Side-chain changes in a minibinder against a Pseudobacteroides MpsC domain protein

The target is the Na+-translocating membrane potential-generating system MpsC domain-containing protein from Pseudobacteroides.

Target sequence: MIKRQIEAKISDAVSKFETEVYGKGPKSIRTIISQDLIIIRTGNIISLAQRKIAENIEGIKQIKEFKVTQFEATKDYLKDLVIKIVNCDVISSHYETSTKTGENLIILAMRENIEEKFIVR

Starting minibinder sequence: SVRDEARRQVDIGERLLRNSEGPDADYLRNALNILRQMIELEDDEAEIKGPLYVARELVRRIREAQEEALQ

In silico complex, binder last:
């Protein structure tokens, strides 16, 4: 299975998870495998409530803290999902979010070089 | 409804927080603050499902930790 096929499989699984859990999948999703990193970038529509809450700096902080909380509450499931697809353990996970654009960035550091695993026979 | 379930979850979580400390309690406090606001402000109930899931998961974790401490 080539790298682009694995990247697409991860994106599809993440989108399905978000649809099942949150009732709505991301507007956009892209997964990139680079060496031992799996980078998952999602773009979501910012909801009416989120826009209203984020009208001031305190609300922006609350939304960012919630996005971190949401990642922490779901990260083990996300890790397991990826582990099953690439057959490799996750060493660490990293998360960043932009309340202005609705973008989320998830970086999984894997135990081995995933890029070589699926490009090389 | 999802909004009614979310109101009940806020009540459950606030009660639990009265006797809870630590990072998961801090996460739950944040999640409930957002969930409470979304219950009032969000016109699409589907958008409440995510915050509701997060609050439920954190309550479960805190309760499991409390049960382990009693053993």
């Amino acid at each position: 299975m080539i790298k682009r096929q694995i990247e697409a499989k991860i994106s599809d699984a993440v989108s399905k998870f978000e649809t099942e859990v949150y009732g709505k999948g991301p507007k956009s999703i892209r997964t990139i495998i680079s060496q031992d990193l799996i980078i998952i970038r999602t773009g979501n529509i910012i909801s009416l409530a989120q826009r209203k809450i984020a009208e001031n700096i305190e609300g922006i902080k609350q939304i960012k803290e919630f996005k971190v909380t949401q990642f922490e509450a779901t990260k083990d499931y996300l890790k397991d999902l990826v582990i099953k697809i690439v057959n490799c353990d996750v060493i660490s996970s990293h998360y960043e979010t932009s309340t202005k654009t609705g973008e989320n960035l998830i970086i999984l550091a894997m135990r081995e070089n995933i890029e070589e695993k699926f490009i090389v026979r | 409804s999802v909004r009614d379930e979310a109101r009940r979850q806020v009540d459950i979580g606030e009660r639990l927080l009265r006797n809870s400390e630590g990072p998961d309690a801090d996460y739950l406090r944040n999640a409930l603050n957002i969930l409470r606001q979304m219950i009032e402000l969000e016109d699409d109930e589907a958008e409440i499902k995510g915050p509701l899931y997060v609050a439920r998961e954190l309550v479960r974790r805190i309760r499991e930790a409390q049960e382990e401490a009693l053993q």

All structures and binding changes described here are computational predictions, not measurements.

The first candidate makes the changes I34V/Q37L/E57K in the starting binder, and the predicted verdict is greatly reduced binding. Originally, binder Ile34 rests against target Gln62 and Phe66, while binder Gln37 meets target Ile53 and hydrogen-bonds to Gln62. Valine is shorter than isoleucine, and leucine cannot make that bond. Either loss may matter, but the candidate has no reliable placement on the target. The start remains the working design.

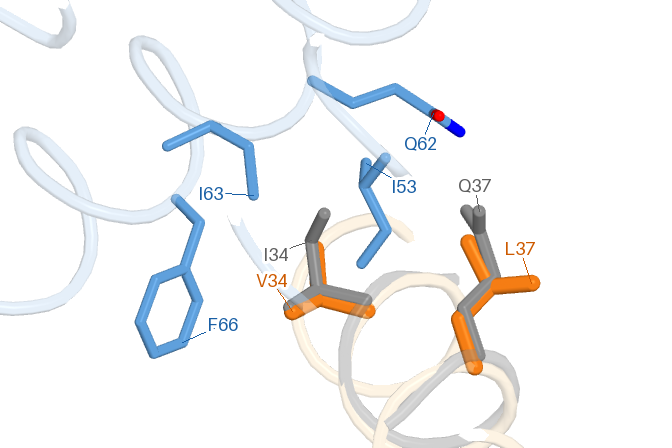
Binder changes I34V/Q37L near target Ile53, Gln62, Ile63 and Phe66, with old side chains in gray, new ones in orange and target residues in blue. Each close-up shows one of several predicted models, with close polar atoms joined by dashes; the description keeps to bonds found in a majority of the models.

On this prediction, N30T/E57Q/R61Q would make binding weaker. Binder Thr30 still lies against target Glu65 and Phe66 but lacks the hydrogen bonds that asparagine makes to them. In the binder's third helix, Gln61 gives up arginine's bonds to the backbone of target Glu72 and Ala73. Shedding these polar links with little in return may explain the decline.

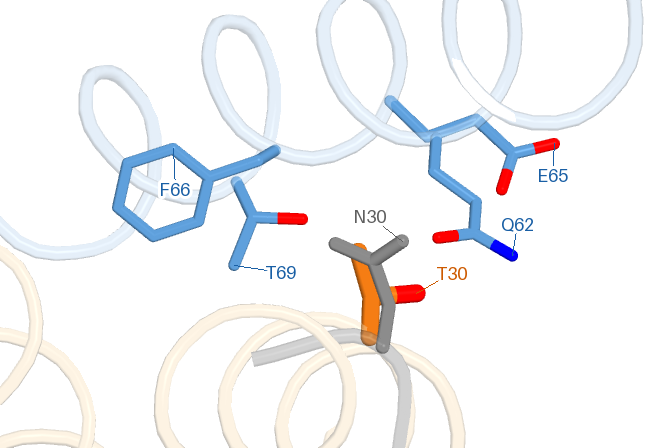
Binder change N30T beside target Gln62, Glu65, Phe66 and Thr69.

For N30I/V54A, predicted binding to the target is higher, and this candidate becomes the working design. Binder Ile30 also forgoes the hydrogen bonds, but it offers target Glu65 and Phe66 more nonpolar surface than threonine does, which plausibly suits the aromatic ring. Binder Ala54 only grazes target Phe66 and Gln70, where valine sits closely, and binder Leu41 gains contact with target Ile53. Neither change can take the credit alone.

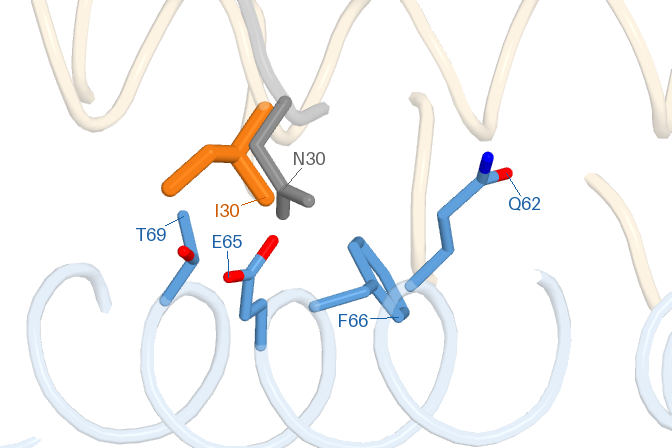
Binder change N30I beside target Gln62, Glu65, Phe66 and Thr69.

Carrying N33R/I34Y, the binder is expected to interact with the target far more weakly than the working design does. These neighbours in the binder's second helix both face target Gln62, which hydrogen-bonds to the original asparagine and touches the isoleucine. Two larger side chains might be hard to accommodate in this design, but the modelled arrangement is too uncertain to show the cause.

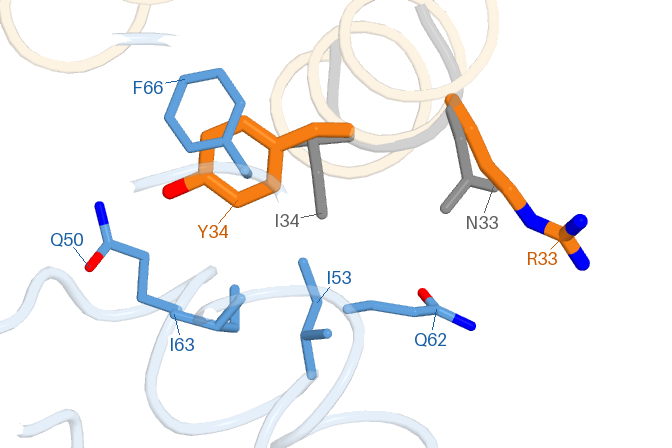
Binder changes N33R/I34Y, laid onto the earlier design's pose, with target Gln50, Ile53, Gln62, Ile63 and Phe66.

The computed verdict on S1G/V10I/N33R is sharply reduced binding. Binder positions 1 and 10 make no lasting contact with the target before or after the change. Binder Arg33 loses asparagine's hydrogen bond to target Gln62 and merely brushes that residue and Glu65. This is the visible loss at the interface, although effects of the other changes on the binder's own fold cannot be excluded.

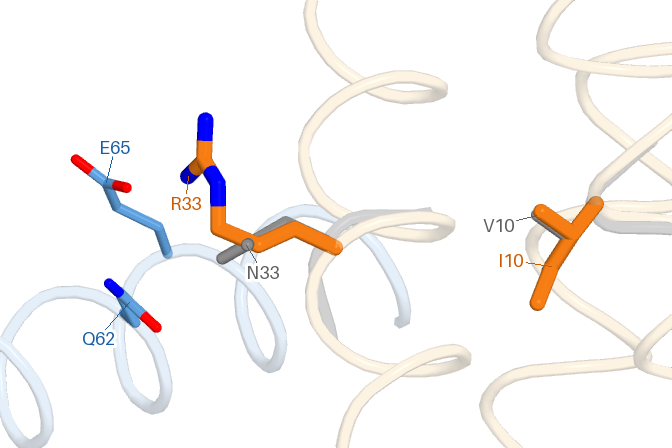
Binder changes V10I/N33R, shown with target Gln62 and Glu65.

N33R/E47D would, by this prediction, make binding much weaker. Binder Arg33 again lacks the hydrogen bond to target Gln62. Binder Asp47 preserves glutamate's salt bridge with target Lys24 and its contact with target Ser47, and the lysine even gains a salt bridge to binder Asp44 and contact with binder Ala46. The contacts therefore do little to explain so large a drop.

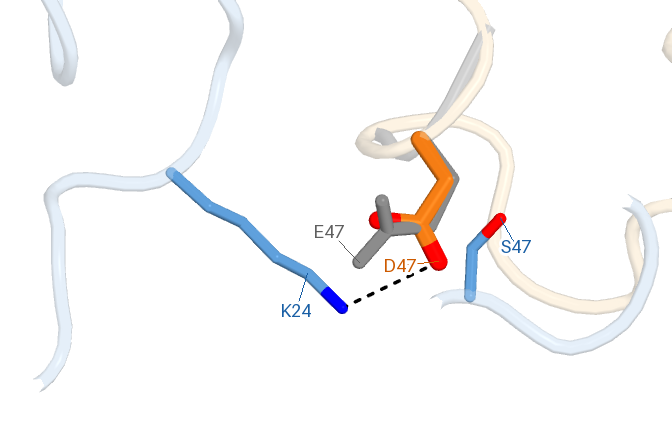
Binder change E47D beside target Lys24 and Ser47.

For A6G/I34Y, modelled binding is higher, and both changes enter the working design. Binder Tyr34 keeps isoleucine's contact with target Phe66, trades target Gln62 for Ile63, and hydrogen-bonds to target Gln50. A ring tipped with a hydroxyl seems well suited to this nonpolar patch with a polar partner within reach.

Elsewhere, binder Gly50 forms a backbone hydrogen bond with target Tyr22 and binder Leu58 reaches target Ala73, while the losses include the bond from binder Asn33 to target Gln62. Binder Gly6 lies away from the interface, so tyrosine is the likelier contributor, though its effect is not isolated.

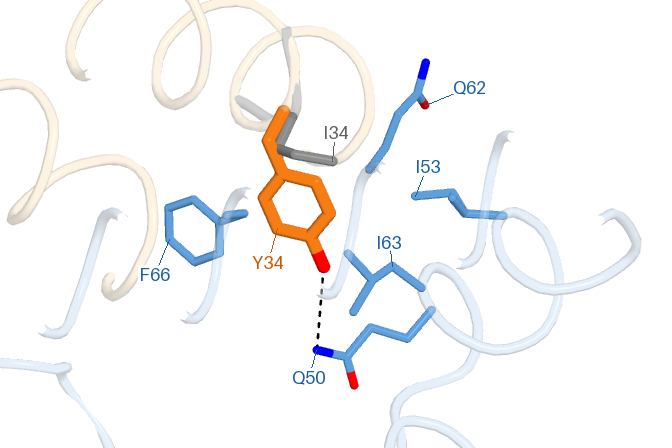
Binder change I34Y among target Gln50, Ile53, Gln62, Ile63 and Phe66.

With Q37L/Y53R, the binder forms a weaker predicted interaction than the working design. Binder Leu37 retains contact with target Ile53 but cannot hydrogen-bond to target Gln62. Binder Arg53 still meets target Val21, placing a charged side chain where an aromatic ring probably suits the nonpolar partner better. Target Ala49 also loses its contact with binder Met38 and its backbone bond to binder Glu42.

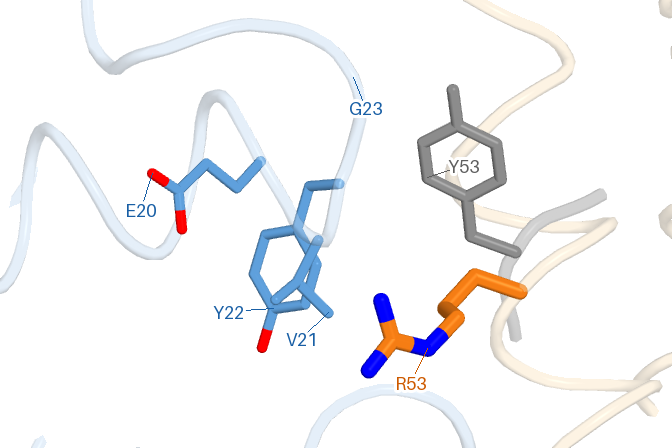
Binder change Y53R near target Glu20, Val21, Tyr22 and Gly23.

The verdict on P51Y/A54W/R61K is a large reduction in predicted binding. In the working design, binder Pro51 and Ala54 fit against target Phe66, and binder Arg61 bonds to the backbone of target Glu72. Two bulky rings in place of compact residues could crowd the phenylalanine, but no dependable structure of the complex emerges to confirm this.

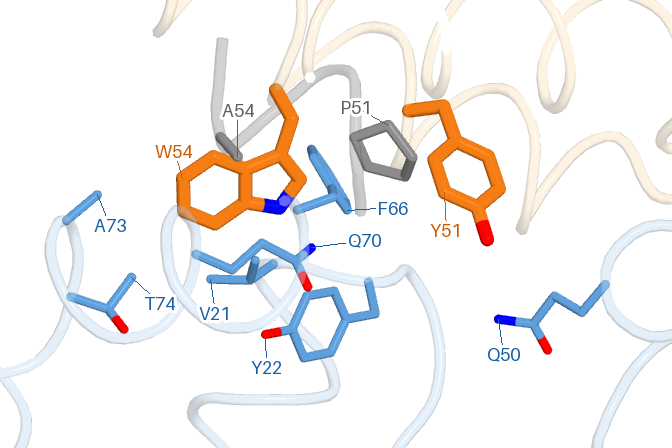
Binder changes P51Y/A54W with nearby target residues, including Tyr22, Phe66, Gln70 and Ala73.

Applied to the working design that now contains Tyr34, N33R/E47D is predicted to make binding much weaker. Binder Arg33 lies against target Gln62, which asparagine now scarcely reaches. The shorter binder Asp47 keeps the salt bridge to target Lys24 but loses contact with target Ser47. These modest differences leave the size of the decline unexplained.

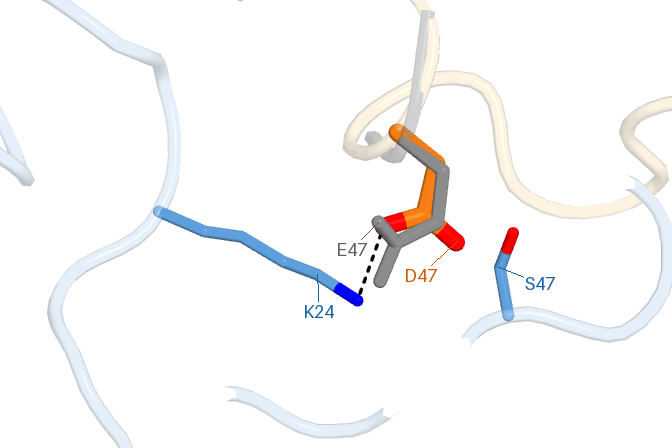
Binder change E47D, shown with target Lys24 and Ser47.

For Y27N/I30Q/E57L, computed binding is far lower. In the working design, binder Tyr27 covers target Thr69 and Glu72, and binder Ile30 meets target Glu65. The candidate docks differently, with its Asn27 against target Arg30 and Ile32 and bonded to Arg41, its Gln30 against that same Arg41, and its Leu57 against target Leu37. Replacing a ring and a hydrocarbon with polar amides may remove packing that holds the original orientation.

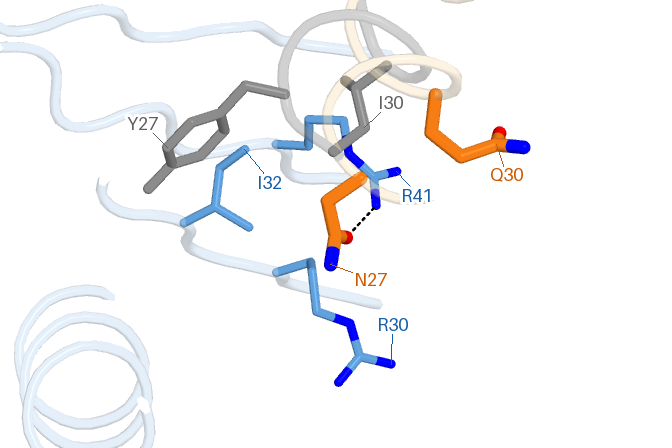
Binder changes Y27N/I30Q, with the old binder laid onto the new pose, near target Arg30, Ile32 and Arg41.

Carrying Y34A/L41M, the binder has a far weaker modelled interaction than the working design. Alanine has neither the ring that binder Tyr34 sets against target Ile63 and Phe66 nor the hydroxyl that reaches target Gln50. Methionine replaces binder Leu41, which rests on target Ala49 and Ile53. The missing ring is a plausible cause, but the candidate cannot be placed with confidence.

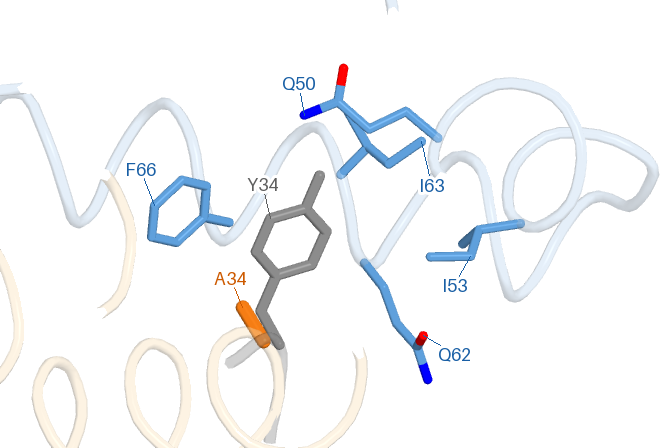
Binder change Y34A among target Gln50, Ile53, Gln62, Ile63 and Phe66.

The predicted verdict on R18E/N33R/D43A is improved binding, and all three changes join the working design. Binder Arg33 lies along target Gln62 and forms a salt bridge with target Glu65. Binder Glu18 stays off the interface, and binder Ala43 only skims target Ala49. The binder's Ile30, Met38 and Glu47 gain interactions with target Phe66, Ile53 and Ser47, respectively, while its Glu42 lets go of target Ser47 and Ala49.

Every earlier candidate containing N33R fares much worse in prediction, so the arginine's value appears to depend on the surrounding sequence. The accompanying charge changes may help the binder settle differently.

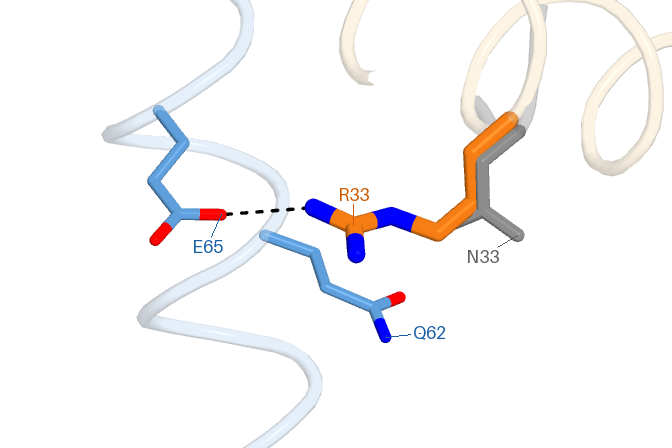
Binder change N33R beside target Gln62 and Glu65.

On this prediction, G50W/Y53K would make binding far weaker. Binder Gly50 sits just at the target surface, near its Val21, Tyr22, Gly23, Phe66 and Gln70, where there is probably little room for tryptophan. Lysine also removes the ring that binder Tyr53 lays against target Val21 and Thr74. Both explanations are tentative because the candidate's position on the target is unresolved.

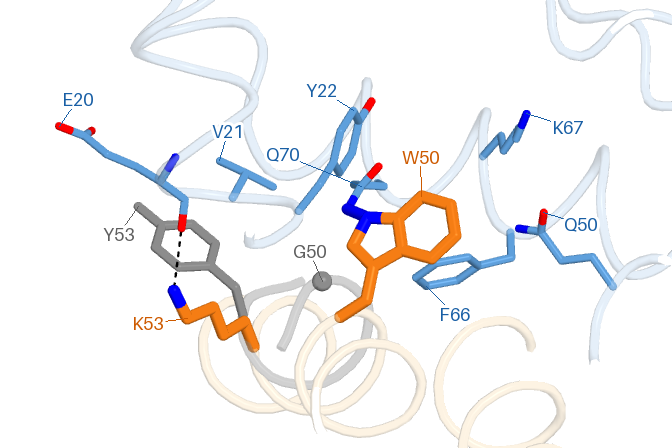
Binder changes G50W/Y53K with nearby target residues, including Val21, Tyr22, Phe66 and Gln70.

For Y34H/G50D, expected binding is lower. Binder His34 keeps a ring against target Phe66 but loses tyrosine's contact with target Ile63 and its bond to Gln50. Binder Asp50 presses against target Tyr22 and Phe66, adding contact that may be unfavourable, since shielding a carboxylate from water among aromatic rings is costly. Binder Met38 also parts from target Ile53.

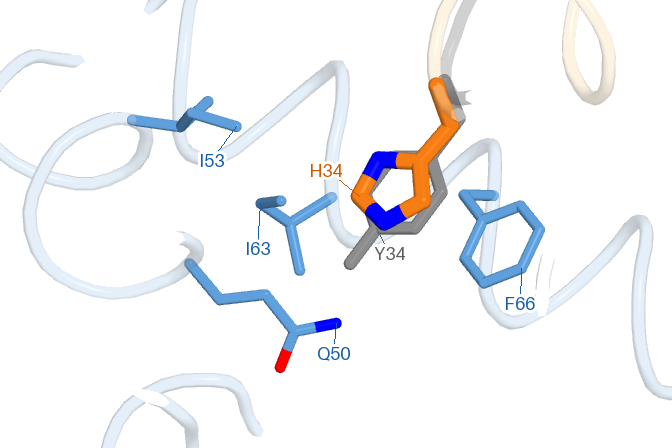
Binder change Y34H among target Gln50, Ile53, Ile63 and Phe66.

With A31G/R33Q/R61G, the binder's computed interaction is weaker than that of the working design. Binder Gln33 loses the salt bridge to target Glu65 and most of the contact with target Gln62, and binder Ile30 slips from target Phe66. Binder positions 31 and 61 have little contact to lose, but glycine at either could make its helix less stable.

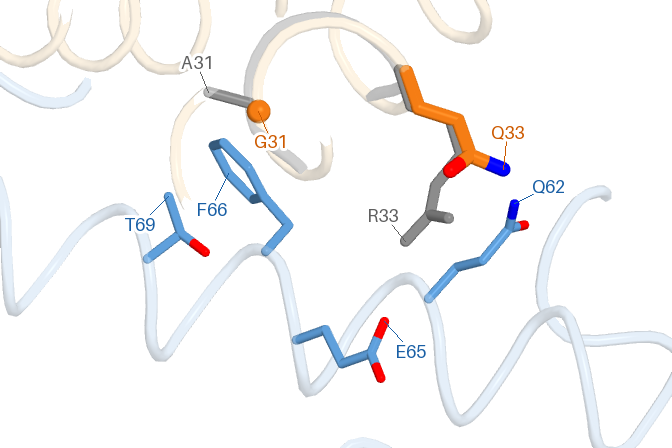
Binder changes A31G/R33Q near target Gln62, Glu65, Phe66 and Thr69.

The modelled verdict on R33Q/A46V is essentially unchanged binding, and the working design is retained. Binder Gln33 again lacks the salt bridge to target Glu65, while binder Val46, like alanine, only grazes target Tyr22 and Gly23. Unless valine compensates in some unseen way, the bridge contributes little, which points to the glycines as the likelier burden in the preceding candidate.

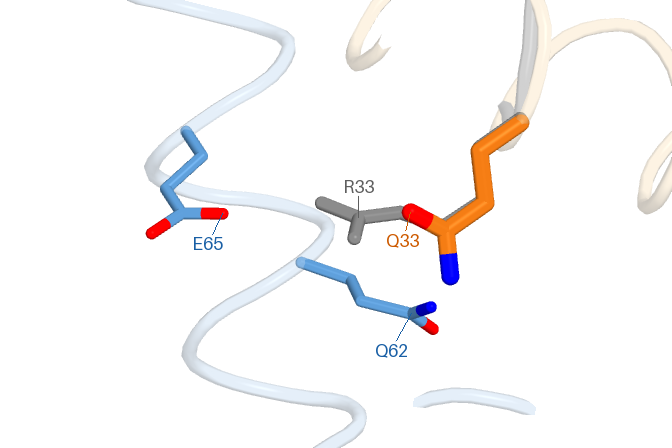
Binder change R33Q beside target Gln62 and Glu65.

L41W/L58V is predicted to make binding much weaker. Binder Leu41 fits against target Ala49, Lys52 and Ile53, whereas tryptophan misses the isoleucine despite its size. Binder Val58 hardly reaches target Ala73, on which leucine rests. Although some contacts appear elsewhere, binder Gln37 loses target Ile53 and binder Tyr53 loses target Thr74, suggesting a poorer fit along both helices.

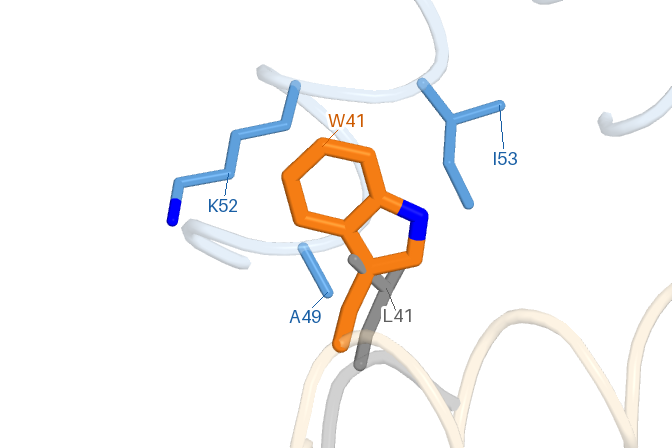
Binder change L41W beside target Ala49, Lys52 and Ile53.

For Y27R/Y34V, predicted binding is far lower. Binder Arg27 maintains tyrosine's contacts with target Thr69 and Glu72. Binder Val34 keeps only target Phe66, giving up Ile63 and the hydrogen bond to Gln50, and binder Arg33 loses its bridge to target Glu65. This agrees with the other candidates that shrink position 34, although the arginine at 27 may share responsibility.

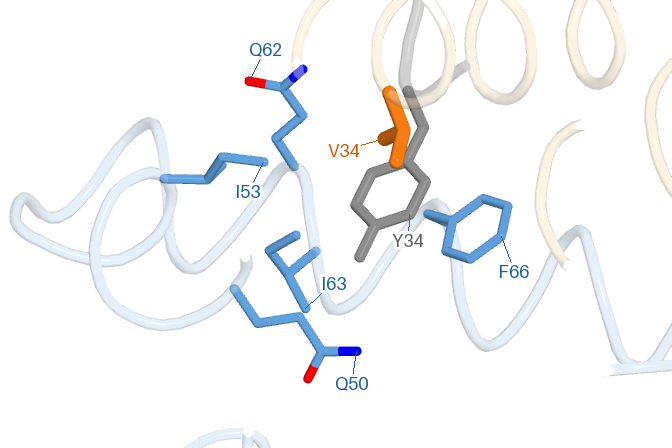
Binder change Y34V among target Gln50, Ile53, Gln62, Ile63 and Phe66.

The best design overall carries A6G/R18E/N30I/N33R/I34Y/D43A/V54A. Its predicted binding is far better than that of the start, and its interface is modelled with confidence.

Final sequence: SVRDEGRRQVDIGERLLENSEGPDADYLRIALRYLRQMIELEADEAEIKGPLYAARELVRRIREAQEEALQ

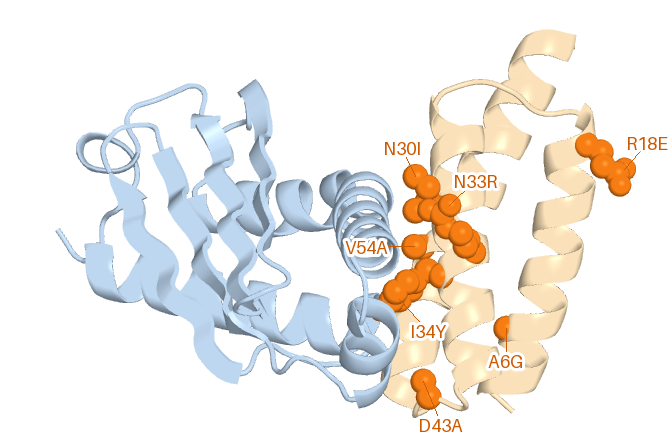
The final complex, with the target in pale blue, the binder in pale orange and the side chains that differ from the start as orange spheres.

The predictions favor a binder whose second and third helices enclose target Phe66 with largely nonpolar side chains. At binder position 34 they favor tyrosine, which spans target Phe66 and Ile63 and hydrogen-bonds to Gln50. On the same helix, they favor an aromatic residue at 27 over target Thr69 and Glu72, isoleucine at 30 beside target Phe66, and glutamine at 37 to bond with target Gln62. Binder Met38 and Leu41 supply medium-sized nonpolar cover for target Ala49 and Ile53. Arginine at binder position 33 can pair with target Glu65, but it appears replaceable and sensitive to context.

On the binder's third helix, the favored pattern is glutamate at 47 for target Lys24 and Ser47, compact residues at 50, 51 and 54, tyrosine at 53 against target Val21 and Thr74, and leucine at 58 against target Ala73. The predictions argue against shrinking binder position 34, adding bulk or charge where the third helix approaches the target closely, placing tryptophan at 41, or introducing glycines at 31 and 61. Because every candidate combines changes, each of these preferences is an inference from combinations.